# Side-chain swaps in a minibinder against a RelE/ParE family toxin

The target was a type II toxin-antitoxin system RelE/ParE family toxin from Paraglaciecola.

Target sequence: MVQYFTVNISEGAKQDLENIFDYIFNNSKNFSIASNFVLKLNKALVKSLSFSPTKHPIYKNKIRKFIYPQNTNYVAYFEIFDETKEVIIHIITDTKQYTRYMNLS

Starting binder sequence: MKKEKLKKIIKEILISQLEFILRLFEKYAKRLKEMPGGGSSSEYKKFMEMVKKLKKLLEIIKKQ

The predicted pose of the binder on its target:
């Protein structure tokens, strides 16, 4: 039986996606370009982390790192709760920015 | 049971995508409303109608 996880994007990570949208929108002045980018990223996160989230390497303690294959400048930090079969995405960020992942505990 | 697992995954992806696009639409609607006369504009009103329809669709999908 293939194990399936419910992927929950935290409010902080949802705000991270909004900030990524703003960044792309401000540069492109194009709603479709910015929205399509973040929707593809959101879809990839949910799809990839629903199946075998343990294939992604541990970054620090219980936090694992997802690297977005279509644009490796973007990463997500997430945690697996095997007891409830949940994945919580804590942070989604551009690797070129100083981010709040420095405060992961 | 491949079909039921696939249906569950597709539903979760759909819900996640709809929730996120709704956040973007609400953010964009706020920008339109803050423009001079924006809260009365036909563009703002059409956009808010889409937001309302999206919220109803999302509620229906979550109940299934």
């Amino acid at each position: 039986m293939v194990q399936y996880f419910t992927v929950n994007i935290s409010e902080g990570a949802k705000q991270d996606l909004e900030n990524i949208f703003d960044y792309i929108f401000n540069n492109s002045k194009n709603f479709s370009i910015a929205s399509n980018f973040v929707l593809k990223l959101n879809k990839a996160l949910v799809k990839s982390l629903s199946f075998s989230p343990t294939k992604h390497p541990i970054y620090k303690n219980k936090i694992r790192k997802f690297i977005y294959p279509q644009n490796t400048n973007y990463v997500a930090y997430f945690e697996i709760f095997d007891e409830t079969k949940e994945v919580i995405i804590h942070i989604i960020t551009d690797t070129k920015q100083y981010t709040r992942y420095m405060n992961l505990s | 049971m491949k079909k039921e697992k696939l249906k569950k995954i597709i539903k979760e992806i759909l819900i996640s995508q709809l929730e996120f696009i709704l956040r973007l639409f609400e953010k964009y609607a706020k920008r339109l409303k803050e423009m001079p006369g924006g809260g009365s504009s036909s563009e703002y009103k059409k956009f808010m109608e889409m937001v309302k329809k999206l919220k109803k669709l999302l509620e229906i999908i979550k109940k299934q």

All structures and binding outcomes were predicted computationally, and none was measured.

## Round 1

Introducing F20Y gave looser predicted binding than the starting design, which remained the parent. Binder Phe20 had rested against target Leu17, Val38 and Leu39. The variant could not be placed reliably, but tyrosine's hydroxyl adds length and polarity that this hydrophobic patch may tolerate poorly.

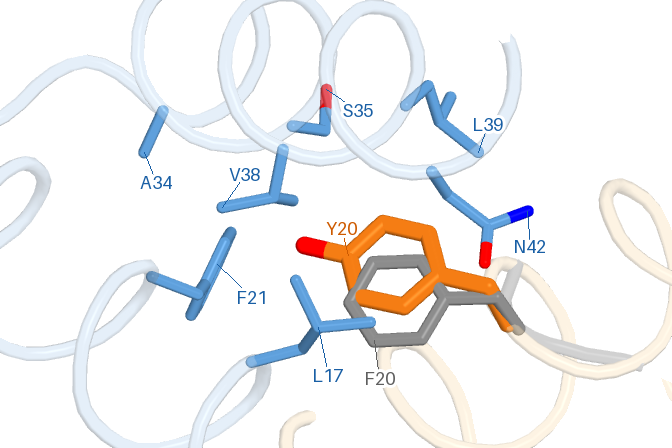
F20Y laid onto the parent's pose near target Leu17, Val38 and Leu39, with the old side chain gray, the new one orange and target residues blue. Dashes in these pictures mark polar contacts in a single prediction; a bond that most other predictions lack is treated as absent in the text.

## Round 2

The modelled interaction of the K5V/K8Y/Q17R variant lost strength against the parent. Binder Lys5 had grazed target Val2, and Lys8 had leaned on target Tyr4. Binder Gln17 had hydrogen-bonded to target Asn42 and the backbone of Leu39 and Lys43. The new pose was uncertain, and the loss could not be assigned to one swap.

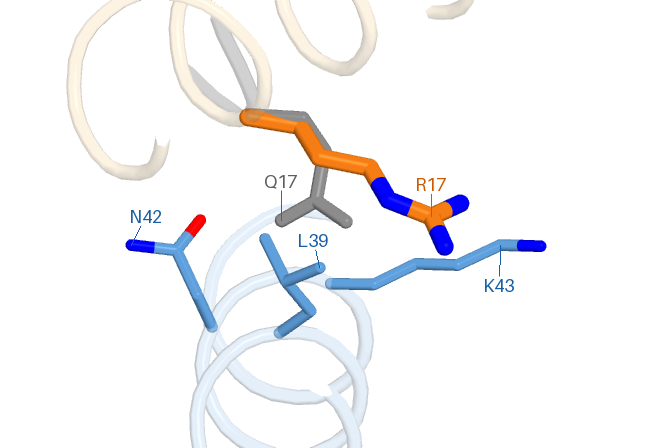
Q17R beside target Leu39, Asn42 and Lys43.

## Round 3

Predicted affinity following K5H/E12S/Q17M was roughly maintained, and the parent was kept. Binder Glu12 had hydrogen-bonded to target Tyr4, which the shorter serine might not reach, and methionine lacks the hydrogen-bonding amide of Gln17. Without a dependable pose, the contacts could not explain this tolerance.

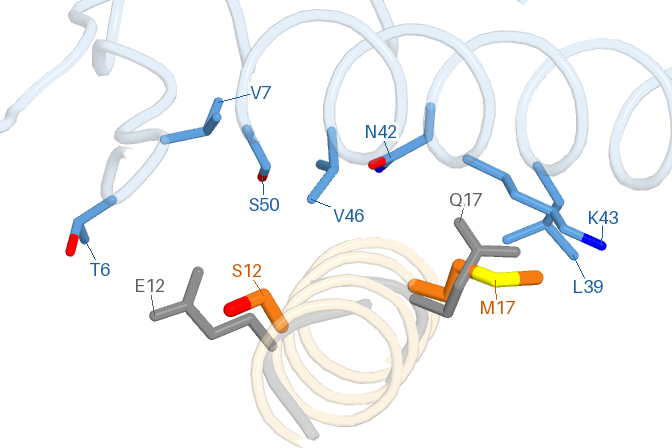
Q17M and E12S with target Thr6, Val7, Asn42 and Lys43.

## Round 4

The short version for E12I/I13D/Q17T was likely worse binding. Binder Ile13 had lain against target Val46 and Lys47, and aspartate offers little nonpolar surface for that role. The other swaps replaced hydrogen-bonding side chains with shorter, branched ones. Any of these could have contributed, as the variant's placement was unresolved.

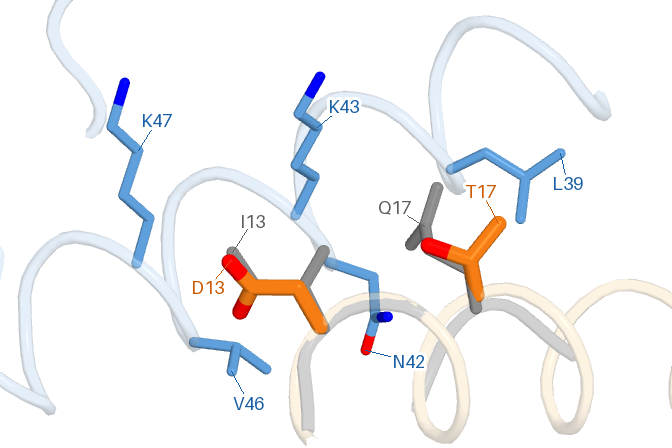
I13D and Q17T laid onto the parent's pose near target Asn42, Lys43, Val46 and Lys47.

## Round 5

With R23S/L24F/R31Q introduced, the binder was predicted to hold more loosely. Binder Arg23 had formed salt bridges with target Glu11 and Glu18, and Arg31 with target Asp22, while Leu24 had nestled against target Phe21 and Ser35. No trustworthy pose emerged, so both lost charge pairing and crowding by phenylalanine remained possible causes.

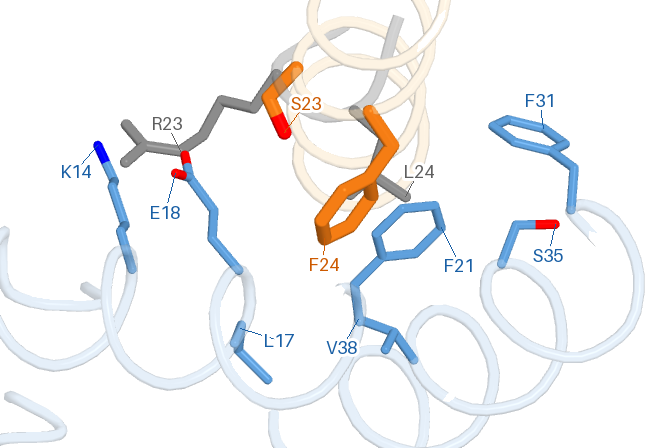
L24F and R23S with target Lys14, Glu18, Phe21 and Ser35.

## Round 6

The K8Y variant kept about the parent's computed strength and was not adopted. Binder Lys8 had rested on target Tyr4, whereas the tyrosine only brushed target Thr6. Position 8 therefore seemed to contribute little, and this swap alone was unlikely to explain round 2.

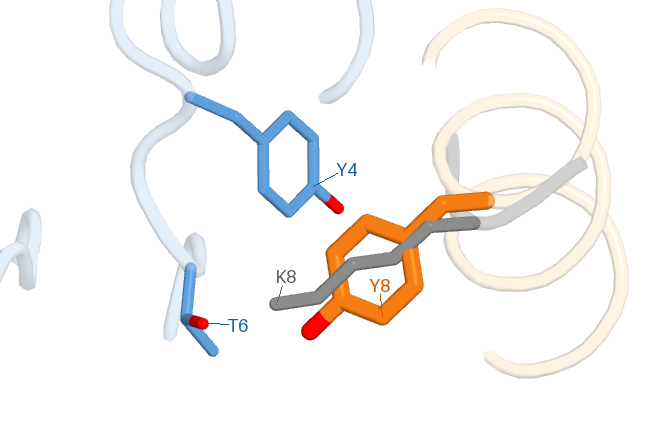
K8Y near target Tyr4 and Thr6.

## Round 7

Predicted affinity following F20L increased greatly, and the variant became the parent. Binder Leu20 kept phenylalanine's contacts with target Leu17, Val38 and Leu39 and also reached Asn42. Elsewhere, binder Lys5 settled against target Tyr4, and Ile21 against target Phe31. A smaller, branched hydrophobic side chain probably fitted between the target's helices better than a rigid ring, letting the binder's first helix seat more fully.

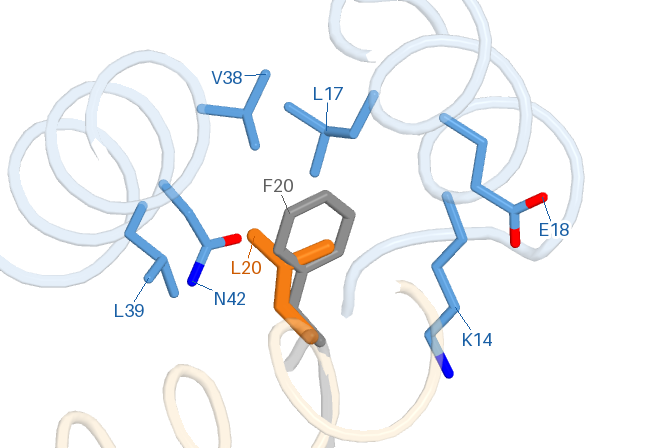
F20L among target Leu17, Val38, Leu39 and Asn42.

## Round 8

In short, Q17M/L20F/I21V likely made binding far worse. The swaps removed the amide of binder Gln17, restored the ring at position 20 and shortened Ile21, which had touched target Phe31 and Leu39. The pose became unreliable. Given round 7, phenylalanine was the leading suspect, although it was not isolated here.

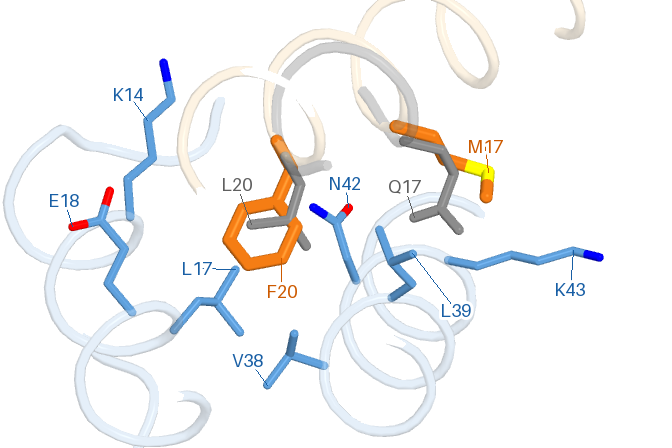
L20F and Q17M with target Leu17, Val38, Leu39, Asn42 and Lys43.

## Round 9

Introducing E12Q/I21A/I60A tightened predicted binding, and this variant became the parent. Binder Glu12 had only skimmed target Phe5 and Thr6 in the previous parent. Gln12 hydrogen-bonded to the backbone of target Phe5 and Val7 and lay against Thr6, Val7 and Val46. Its amide can both donate and accept hydrogen bonds, which suits an exposed strand edge.

Binder Ala21 retained only a faint contact with target Leu39, and position 60, on the second helix, had no consistent target contact before or after. Gln12 was thus the most plausible source of the gain, but the swaps were not tested separately.

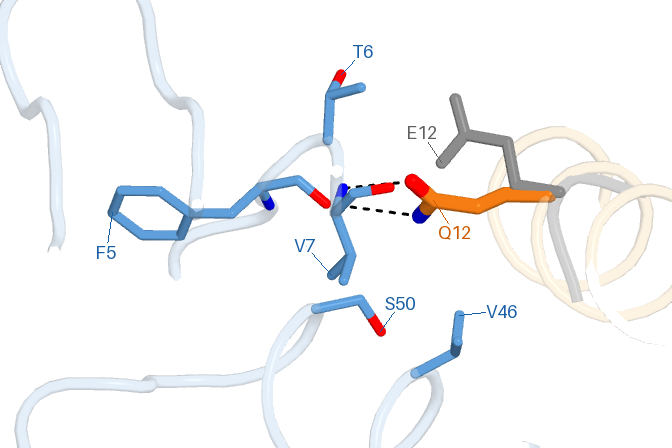
E12Q beside target Phe5, Thr6, Val7 and Val46.

## Round 10

The modelled interaction of the F47A variant held roughly level with the parent, which was retained. Binder Phe47 had reached from the second helix to target Phe31, and alanine lost that contact. Meanwhile, binder Gln12 gained a hydrogen bond to target Ser50, and Leu24 and Lys27 met target Val38 and Asp22, respectively. The ring appeared dispensable, perhaps because these adjustments compensated.

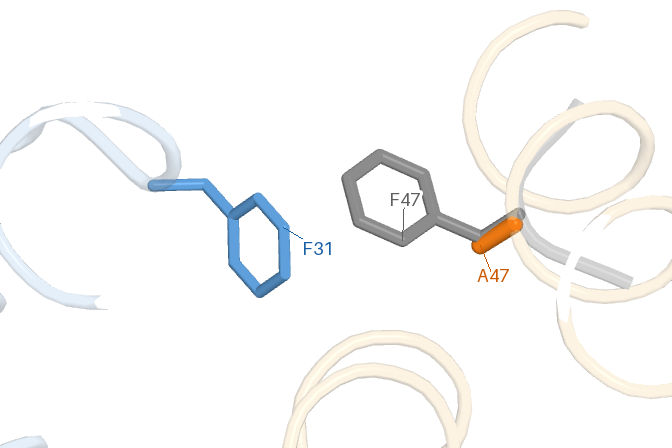
F47A near target Phe31.

## Round 11

Computed affinity following I13D/R23Y/R31F decreased sharply. Binder Asp13 still touched target Val46 but no longer Lys47. Binder Tyr23 hydrogen-bonded to target Glu18 in place of arginine's salt bridges to Glu11 and Glu18, and binder Phe31 lay against target Phe25 without the former salt bridge to Asp22.

Binder Gln12 also lost its hold on target Phe5 and Val7, and Ile9 left target Phe51. Removing positive charge opposite an acidic surface probably hurt, although Asp13 may have shared responsibility.

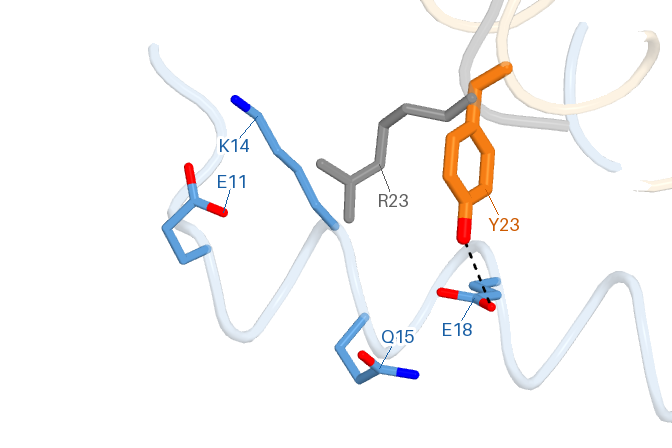
R23Y with target Glu11, Lys14, Gln15 and Glu18.

## Round 12

For L20Y, the short version was likely far worse binding. Binder Leu20 had filled the site lined by target Leu17, Val38, Leu39 and Asn42, and the tyrosine variant had no well-defined pose. Together with rounds 1 and 7, this suggested a site too confined for these rings, with the hydroxyl a further penalty.

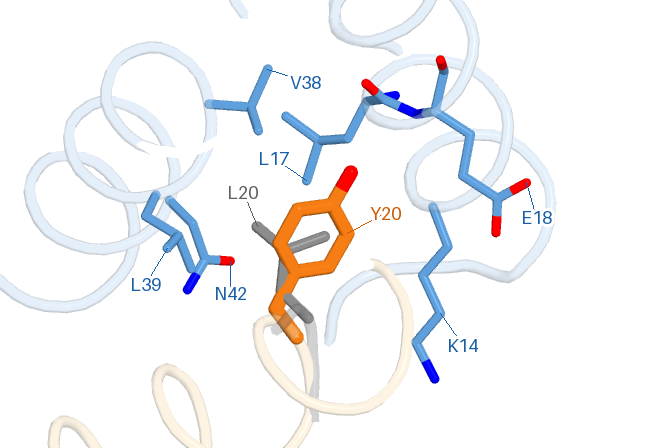
L20Y among target Leu17, Val38, Leu39 and Asn42.

## Round 13

When E4P/I9V/F25W was introduced, predicted binding stayed about steady, and the parent stood. Binder position 4 remained clear of the target. Binder Val9 preserved isoleucine's contacts with target Tyr4, Ser50 and Phe51, and Trp25 met target Phe31 as phenylalanine had. These conservative hydrophobic swaps seemed tolerated, despite binder Gln12 losing its packing against target Thr6 and Val7.

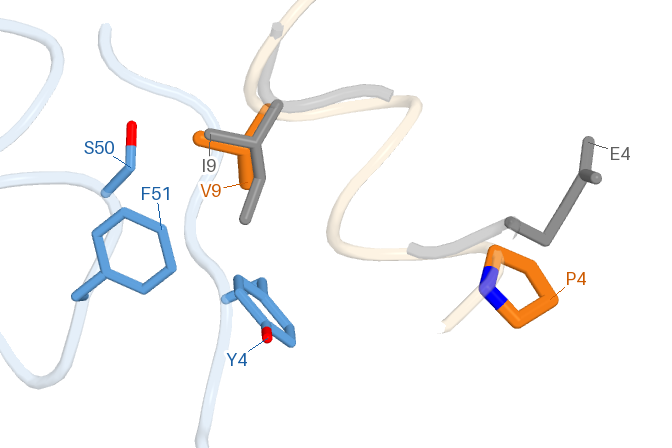
I9V and E4P with target Tyr4, Ser50 and Phe51.

## Round 14

The M1Q variant essentially matched the parent's predicted strength and was not carried forward. Binder Met1 had touched target Phe51, whereas glutamine made no lasting contact. A terminal residue is often mobile, which may explain why the lost contact mattered so little.

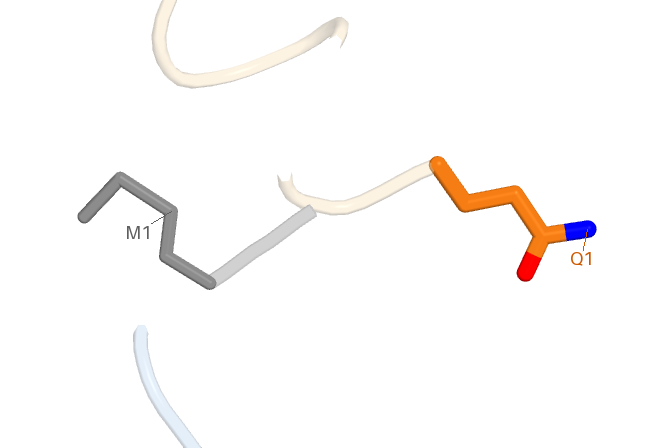
M1Q with the old binder laid onto the new pose and no target residue close enough to be drawn.

## Round 15

Relative to the parent, modelled affinity following Q17N/R23Y/K27Q decreased. Binder Asn17 reproduced glutamine's hydrogen bonds, but Tyr23 again traded salt bridges for a hydrogen bond to target Glu18. Binder Lys27 had paired with target Glu18 and Asp22 and rested on Phe21, whereas Gln27 merely grazed Glu18. Binder Leu20 also lost touch with target Leu17. Lost charge pairing was a plausible cause, consistent with rounds 5 and 11.

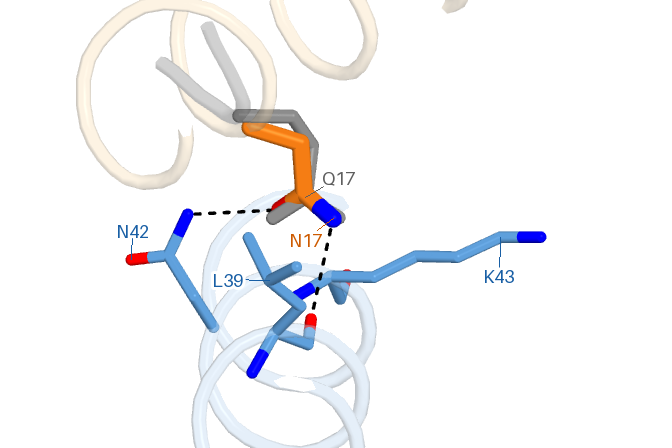
Q17N beside target Leu39, Asn42 and Lys43.

## Round 16

Put briefly, M1Q/F25W/Y28W likely made no difference to binding, and the parent was kept. Binder Gln1 again lost target Phe51. Binder Trp25 added target Ser35 to its Phe31 contact, and Trp28 added target Phe21 to tyrosine's contacts with Phe25 and Phe31. Binder Leu24, however, lost target Phe31, so the larger rings may have redistributed packing more than improved it.

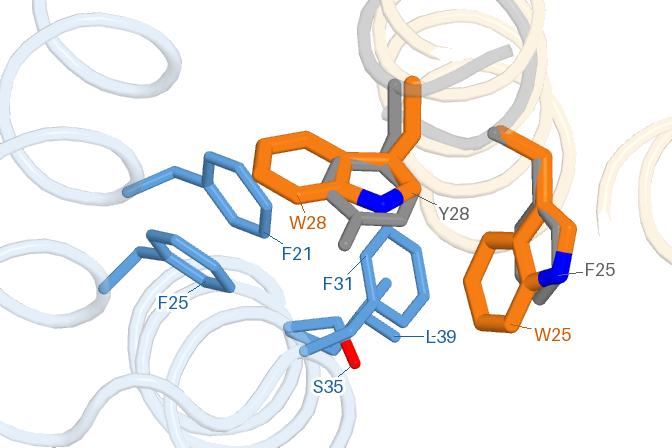
Y28W and F25W with target Phe21, Phe25, Phe31 and Ser35.

## Round 17

Introducing K5M/I13E/Q17R left predicted binding about steady, and the swaps were not adopted. Binder Met5 lay against target Val2 and Tyr4, where lysine had made only slight contact. Binder Glu13 kept target Val46 and Lys47 and added Lys43, perhaps because glutamate reaches farther than aspartate. Binder Arg17 lost glutamine's hydrogen bonds and brought positive charge close to target Lys43. Gains and losses may have cancelled.

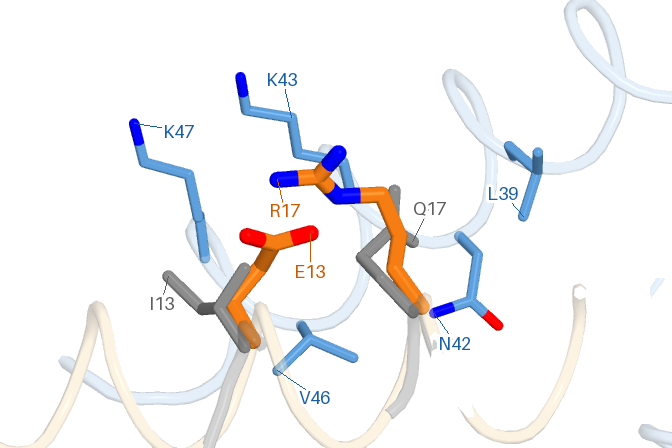
Q17R and I13E with target Leu39, Asn42, Lys43, Val46 and Lys47.

## Final design and the target's preferences

The best design came from round 9. It carried E12Q/F20L/I21A/I60A, had a confidently modelled interface and was predicted to bind far better than the start.

Final binder sequence: MKKEKLKKIIKQILISQLELALRLFEKYAKRLKEMPGGGSSSEYKKFMEMVKKLKKLLEAIKKQ

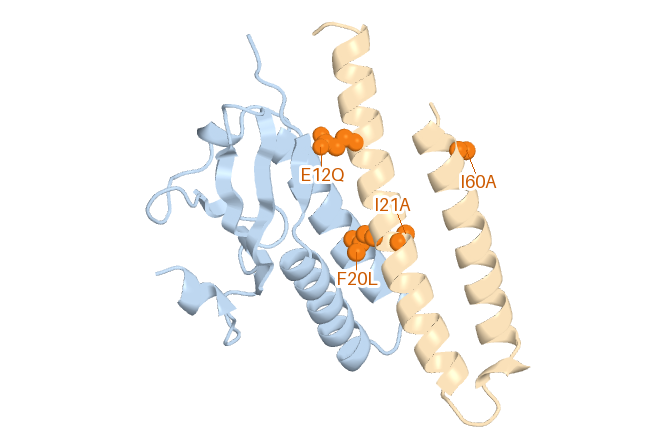
The final complex, with the target pale blue, the binder pale orange and side chains that differ from the start as orange spheres.

The predictions favored an interface carried by the binder's first helix. The clearest preference was leucine at position 20, against target Leu17, Val38, Leu39 and Asn42, where phenylalanine and tyrosine were both disfavored. Glutamine at position 12, bonded to the backbone of target Phe5 and Val7, also appeared favorable, although it arrived with other swaps.

Positive side chains at binder positions 23, 27 and 31 complemented target Glu11, Glu18 and Asp22. Every variant that removed some of them was predicted to bind worse, though none isolated a single charge. Aspartate at position 13 likewise appeared only in weaker variants, whereas isoleucine, and possibly glutamate, suited target Val46 and Lys47. Binder Ser16 and Gln17 hydrogen-bonded to target Asn42, but Gln17 could be replaced in some combinations.

Hydrophobic side chains at binder positions 9, 24, 25 and 28 covered the target's aromatic patches, with no evident benefit from larger rings, while positions 1, 8 and 47 seemed to matter little. Overall, the predictions favored a compact aliphatic anchor, an amide facing the target's strand and intact salt bridges.